Side-chain substitutions in a nanobody designed against BolA

The target was the bacterial protein BolA: MSRLMNRKQRIETALQKNLALAHLEVDDESSGHQVPQGSESHFKVVAVSNDFENKTKVARHRLINDFLKDEFKMGLHALSLHLYTNEEWQMQKAKGAPKTPDCQRMKK

The starting nanobody, numbered sequentially rather than by an antibody scheme, was: QVQLVESGGGLVQAGGSLRLSCAASRSLSRYSTVGWYRQAPGKQRELVADIYSLGLTIYADSVKGRFTIARDNAKNTAYLQMNSLKPEDTAVYYCNAYRLGSGTENLWGQGTQVTVSS

Structure prediction before any mutation:
């Protein structure tokens, strides 16, 4: 018999079906809120896809919320969304300047 | 925490090949990218190749068509196959694993020297 998917797995499946993803991370953050155990109510999503090109932050959020509308009907309460194009992700890495490996302090 | 160790560097004649390996002490599957950077004398460190967790690859224009990146999550290892090497590929090559999601992690190896003689 097939196993029932939890909300994390359903979110992952829905996003992978609707987006050409380079990266996806879905975290259940419900334990950090005052909700019953097992609520599966608060999630964080990090997604990297060029399907976000030419979309504002608001438009990207609306797109994700639309893909997940059935989950909101079934108890998803909040999403924290971190949505990047492939180029934006590379620029974020570059702006943060990769930390130099611990190659001893440079005193001068 | 996760440690990255590069190997496979050395001296090679122009036109030759090397394969770099980056061994991780734990799983790389949580990192959004694993990649290779290089730093030549007098230059800033530059991205050579990245591979995303879902398989998309990105290459610097200067190495496209000559270098191939792969990751083997079962072995916690990333590879850089470097073909048709040129003297301008001479640099220290660093493995990098980067994750921003549930907390920023930006891990670097100690580097391995690649020297391409003409």
């Amino acid at each position: 018999m097939s196993r029932l998917m939890n909300r994390k797995q359903r979110i992952e499946t829905a996003l992978q079906k609707n987006l050409a993803l380079a990266h996806l991370e879905v975290d259940d953050e419900s334990s950090g809120h005052q909700v019953p155990q097992g609520s599966e109510s608060h999630f964080k999503v990090v997604a990297v896809s060029n399907d976000f090109e030419n979309k504002t932050k608001v438009a990207r959020h609306r797109l994700i919320n639309d893909f997940l509308k059935d989950e909101f009907k079934m108890g998803l309460h909040a999403l924290s969304l971190h949505l990047y194009t492939n180029e934006e992700w590379q620029m974020q890495k570059a702006k943060g300047a990769p930390k130099t490996p611990d190659c001893q302090r440079m005193k001068k | 925490q996760v440690q990255l160790v590069e190997s496979g560097g050395g001296l090679v004649q122009a036109g030759g090949s090397l394969r770099l390996s980056c061994a991780a002490s734990r799983s790389l599957s949580r990192y959004s990218t694993v990649g290779w950077y290089r730093q030549a004398p007098g230059k800033q460190r530059e991205l050579v190749a990245d591979i995303y967790s879902l398989g998309l690859t990105i290459y610097a224009d200067s190495v496209k068509g000559r270098f191939t990146i792969a990751r083997d999550n079962a072995k916690n290892t990333a590879y850089l196959q470097m073909n048709s090497l040129k003297p301008e590929d001479t640099a220290v090559y660093y493995c990098n694993a980067y994750r921003l999601g549930s907390g920023t992690e930006n891990l670097w190896g100690q580097g391995t020297q690649v020297t391409v003689s003409s």

The site on BolA combined a strand surface, including Ala22, His23, Glu25, Asp27 and Tyr84, with a helix carrying Asn86, Trp89, Gln90 and Lys93, and the loop after it. All structures and binding effects here were predicted by computation, not measured. Each design was built on and compared with the best so far, which we'll call the template.

We begin in CDR1, where S32H was predicted to destabilize the complex. Serine had rested against the target's His23 and Trp89, and with histidine no reliable binding pose emerged. The ring probably needed more room than those neighbors allowed.

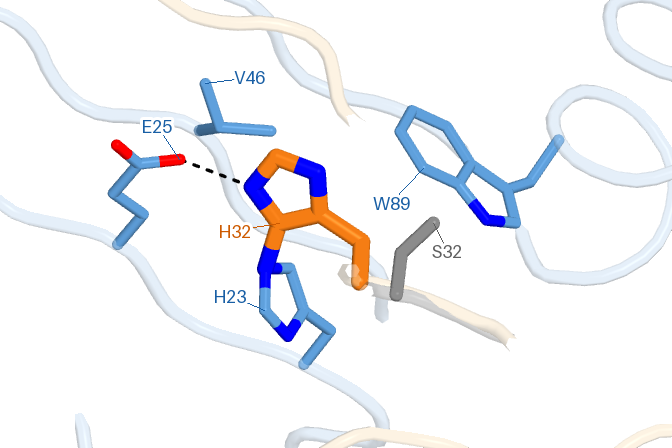
S32H near the target's His23 and Trp89, with the old side chain gray, the new one orange and target residues blue. These views use one predicted model apiece and draw its polar contacts as dashes; the text follows the consensus of the predictions, so the two can differ.

Y52L/S102T gave a predicted loss. In CDR2, Tyr52 had lain against BolA's Ala22 and Trp89 and hydrogen-bonded to Gln90 and the Asn86 backbone, bonds a leucine side chain cannot make. In CDR3, Ser102 had bonded to the target's Asp27. The new pose was uncertain, and neither substitution could be blamed alone.

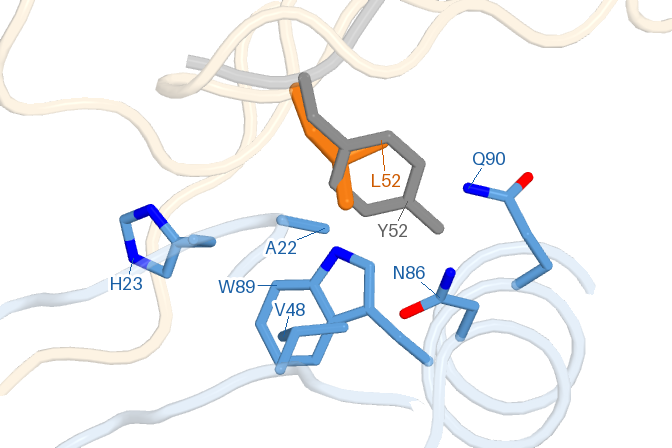
Y52L with the target's Ala22, Asn86, Trp89 and Gln90.

L54N, in CDR2, was expected to hurt. Leucine had covered the target's Leu21, Ala22 and His23 while pairing backbone to backbone with Ala22. Asparagine left the pose unsettled, perhaps because a polar amide suited that patch poorly.

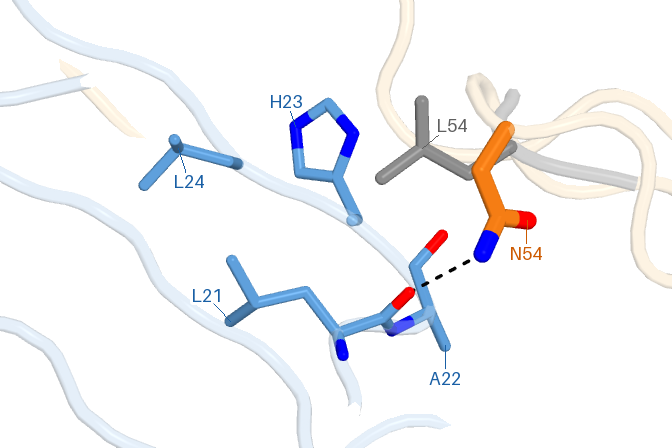
L54N beside target residues Leu21, Ala22 and His23.

For L54A/R99M, the predicted loss was large, and no convincing pose remained. Alanine cut away most of the same leucine, while methionine removed the charge behind CDR3's salt bridge to the target's Glu25. Either could have mattered.

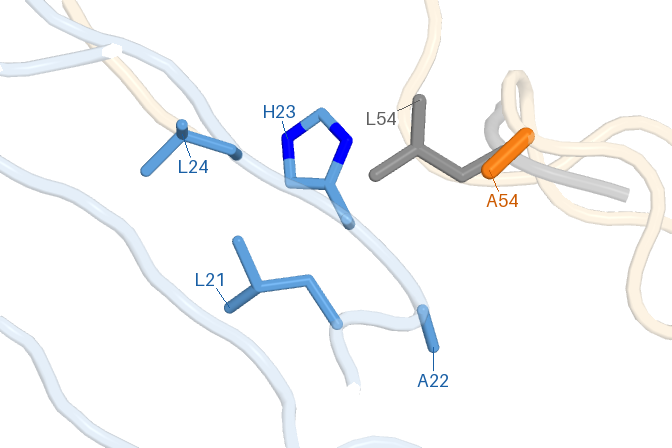
L54A, overlaid on the earlier pose, near the target's Leu21, Ala22 and His23.

I58N/N106V was predicted to stabilize the complex and became the template. In CDR2, isoleucine's contact with BolA's Gln90 gave way to an asparagine hydrogen bond with Asn86. The binder's Tyr52 gained packing on the target's Val48 and Asn86 and a further bond to Asn86, though framework Tyr37 lost its bond to the target's Lys93. Position 106, in CDR3, made no lasting contact before or after, so Asn58 was the likelier contributor, but it was never tested alone.

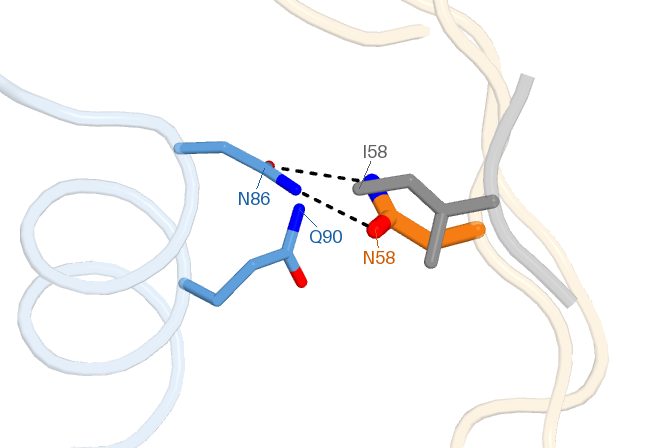
I58N with the target's Asn86 and Gln90.

L100V, in CDR3, was predicted to destabilize the complex severely. Leucine had nestled against the target's Tyr84 and Trp89, and valine yielded no dependable pose. Shorter and branched closer to the backbone, it may have failed to reach those rings.

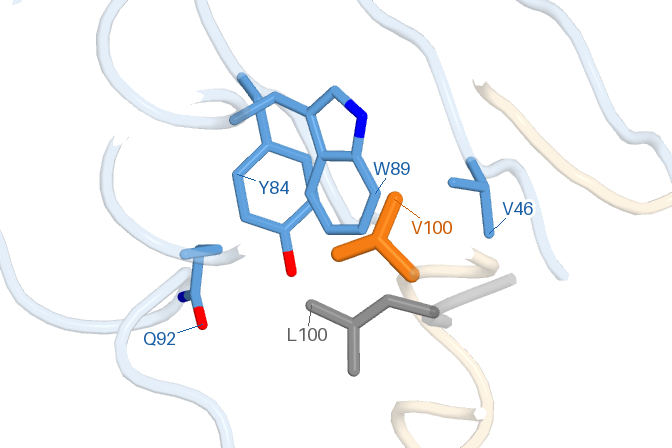
L100V near target residues Tyr84 and Trp89.

With S102R came a predicted loss. Serine in this template only grazed BolA's Lys44, and arginine found no regular partner. The binder's Val106 picked up the target's Pro98, but Leu56 and Asn58 in CDR2 let go of Asn86, suggesting a cost paid elsewhere in the interface.

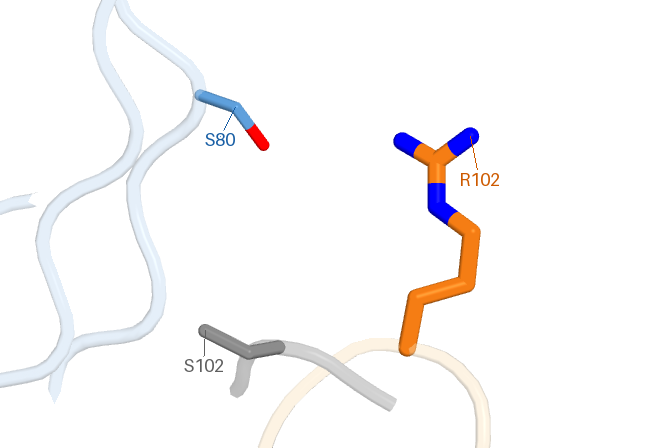
S102R near the target's Ser80, with the old binder overlaid on the new pose.

V106S made essentially no predicted difference, and the template was kept. Valine had no persistent contact and serine merely brushed the target's Pro98, as might be expected at the rim of an interface.

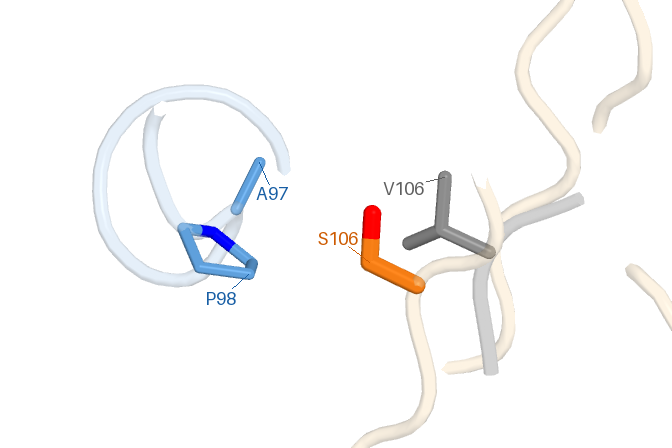
V106S beside the target's Ala97 and Pro98.

D50T was expected to hurt badly. This CDR2 aspartate had formed a hydrogen bond with BolA's Gln90 and a salt bridge with Lys93. Neutral threonine could not balance the lysine's charge, which plausibly explained why no clear pose was found.

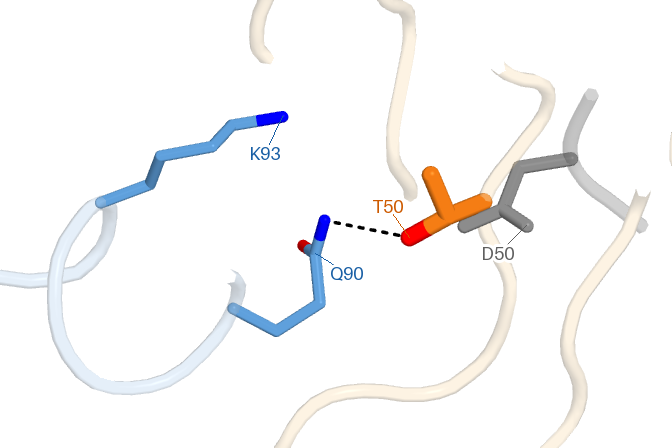
D50T with target residues Gln90 and Lys93.

G55M, also in CDR2, brought a large predicted loss and an unresolved pose. Glycine had scarcely met the target's Ala22, so lost contacts explained little. The loop may have needed glycine's backbone freedom, or lacked space for a side chain.

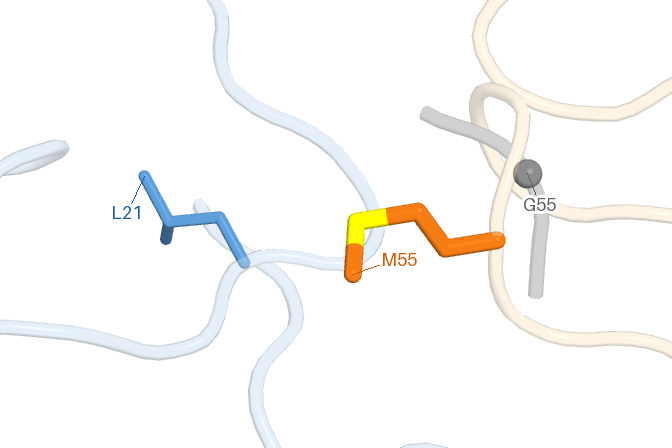
G55M, overlaid on the earlier pose, near the target's Leu21.

R99H was predicted to weaken the complex. Arginine had by now formed salt bridges with the target's Glu25 and Asp27, whereas histidine, shorter and mostly uncharged, only skimmed Glu25. The binder's Tyr52 and Asn58 also lost contacts with BolA's Asn86.

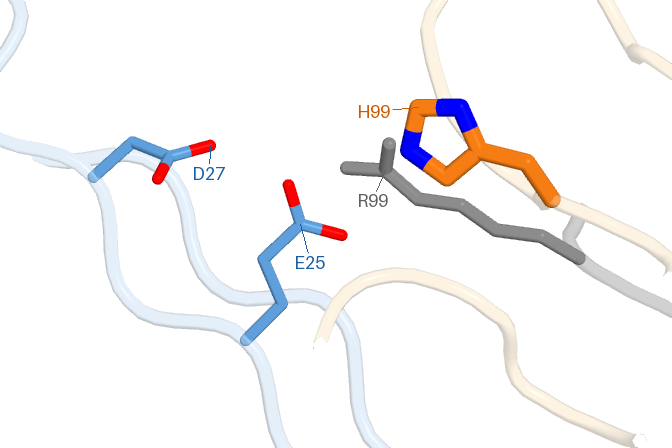
R99H with the target's Glu25 and Asp27.

Y52S registered as a predicted loss. Serine still touched the target's Ala22 and Trp89 and bonded to the Ala22 backbone, but gave up tyrosine's contacts with Val48, Asn86 and Gln90. The nanobody shifted, its Asp50 losing the bond to BolA's Gln90, and its Leu56 and Asn58 parting from Asn86. The long aromatic side chain had apparently held this region in place.

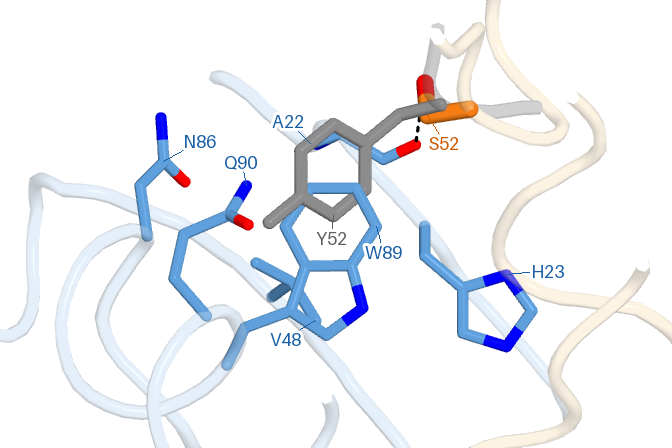
Y52S among target residues Ala22, Val48, Asn86, Trp89 and Gln90.

In CDR1, R30S was expected to hurt. Arginine and serine alike only grazed the target's His23 and Glu25, so direct contacts offered little explanation. Elsewhere, the binder's Arg99 lost its salt bridge to Glu25, and Leu56 and Asn58 lost the target's Asn86. Positive charge near the acidic patch may have helped from a distance.

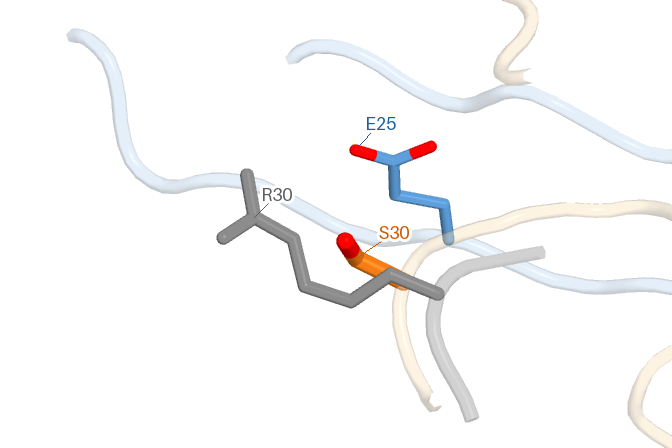
R30S near the target's Glu25.

L100M gave a predicted gain and was carried forward. Methionine preserved leucine's packing on BolA's Tyr84 and Trp89 and extended it to Gln92. Taken with the valine result, this suggested a site that rewarded a long, flexible, nonpolar side chain.

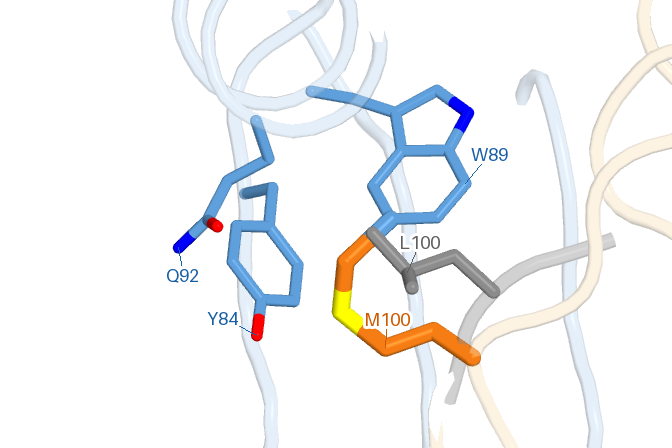
L100M with target residues Tyr84, Trp89 and Gln92.

Y52F was predicted to destabilize the complex. Phenylalanine kept the ring against the target's Ala22, Val48 and Trp89, but lost the contacts with Asn86 and Gln90, and the binder's Asn58 lost its Asn86 bond too. Since only the hydroxyl had been removed, that group appeared to support the polar network.

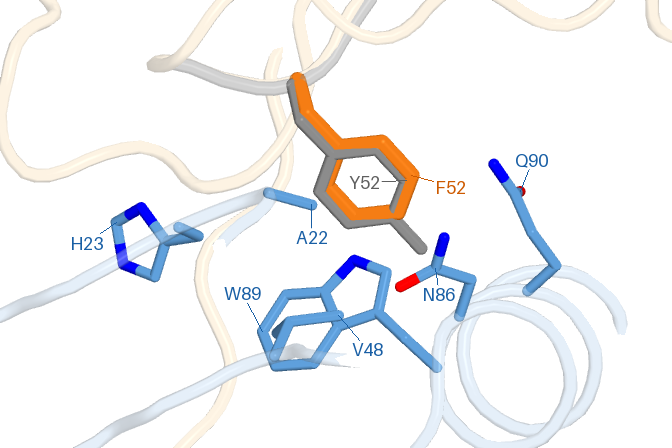
Y52F among the target's Ala22, Val48, Asn86, Trp89 and Gln90.

S32A was expected to help, and it joined the template. Alanine stayed against BolA's His23 and Trp89, although serine's hydrogen bond to Trp89 disappeared, as did the packing of the binder's Met100 on the target's Tyr84. The contacts did not explain the gain. A small nonpolar group may simply have suited the space beside these rings.

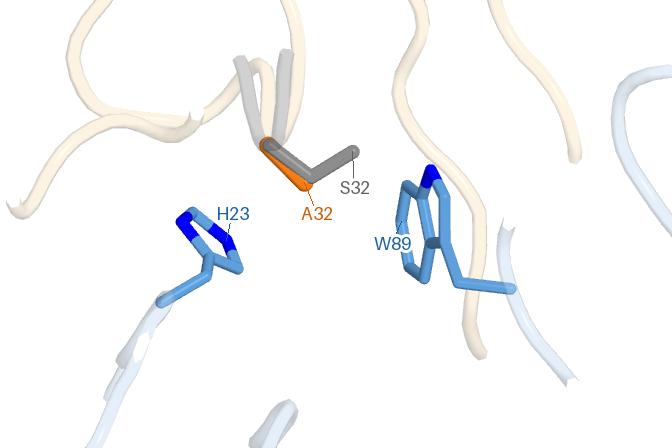
S32A beside target residues His23 and Trp89.

S53V/Y98L produced a large predicted loss, with no trustworthy pose. Ser53 in CDR2 had hydrogen-bonded to the target's His23, while Tyr98 in CDR3 had leaned on Lys93 and bonded to the Gly96 backbone. Neither replacement side chain could hydrogen-bond, and their effects could not be separated.

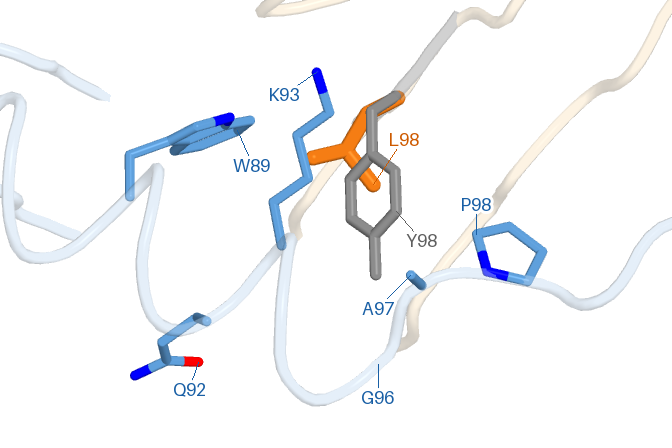
Y98L, overlaid on the earlier pose, near the target's Trp89, Lys93 and Gly96.

Y98F/V106S was predicted to stabilize the complex and became the template. Phenylalanine gave up the bond to BolA's Gly96 but packed on Trp89 and Gln92 as well as Lys93. The binder's Thr33 gained a bond to the target's Trp89, Met100 regained Tyr84, and Trp108 reached Ala97. Meanwhile its Tyr37 stopped packing on the target's Lys93, and Arg99 lost Glu25. Position 106 had no sustained contact either way, and V106S alone had been neutral on an earlier template, which pointed to Phe98.

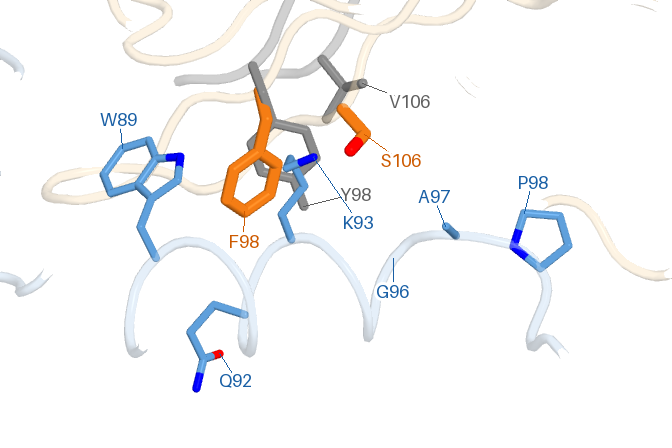
Y98F and V106S with the target's Trp89, Gln92, Lys93 and Pro98.

S53A/F98Y was expected to hurt greatly and left the pose in doubt. Alanine removed the hydroxyl that bonded to the target's His23, and tyrosine added one to the ring lying on Trp89, Gln92 and Lys93. Earlier templates had accommodated Tyr98, so suspicion fell on losing Ser53, though that substitution was not isolated.

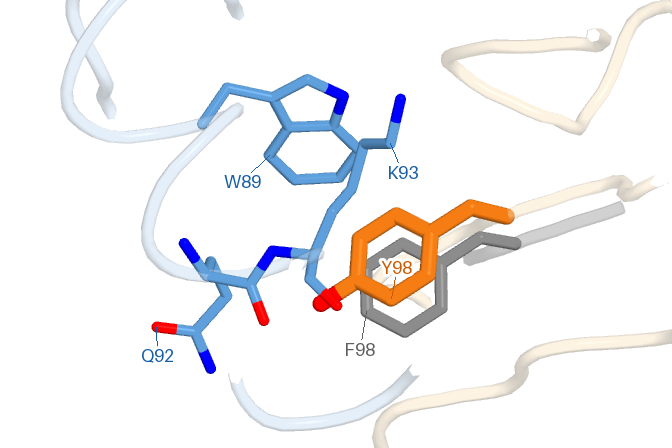
F98Y near target residues Trp89, Gln92 and Lys93.

The best design therefore carried S32A/I58N/Y98F/L100M/N106S, with a confidently modelled interface and a large predicted gain over the start. Its sequence was: QVQLVESGGGLVQAGGSLRLSCAASRSLSRYATVGWYRQAPGKQRELVADIYSLGLTNYADSVKGRFTIARDNAKNTAYLQMNSLKPEDTAVYYCNAFRMGSGTESLWGQGTQVTVSS

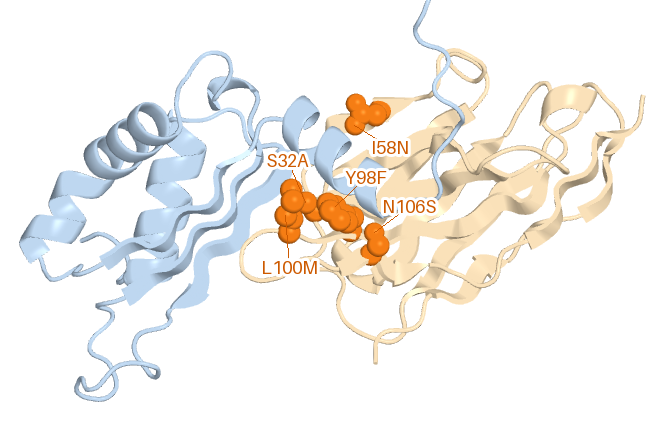
The final complex, with BolA pale blue, the nanobody pale orange and side chains that differ from the start as orange spheres.

So what did BolA want from a binder? The predictions favored close packing around its Trp89, supplied by a small alanine at binder position 32, a long methionine at 100 and, probably, phenylalanine at 98. Along the polar part of the helix, they favored the binder's Asp50 opposite Gln90 and Lys93, Tyr52 with its hydroxyl toward Asn86 and Gln90, and, less certainly, Asn58 beside Asn86.

At the target's strand edge, the models preferred the binder's nonpolar Leu54 and its neighbor Gly55, and probably the Ser53 hydroxyl facing BolA's His23. They also preferred arginines at 30 and 99 near the target's Glu25 and Asp27, with Arg30 making the salt bridges in the final design. Position 106 seemed tolerant. The predictions argued against bulk at 32, 55 or 102, a short side chain at 100, a polar one at 54, and giving up either the charge at 50 or the tyrosine at 52.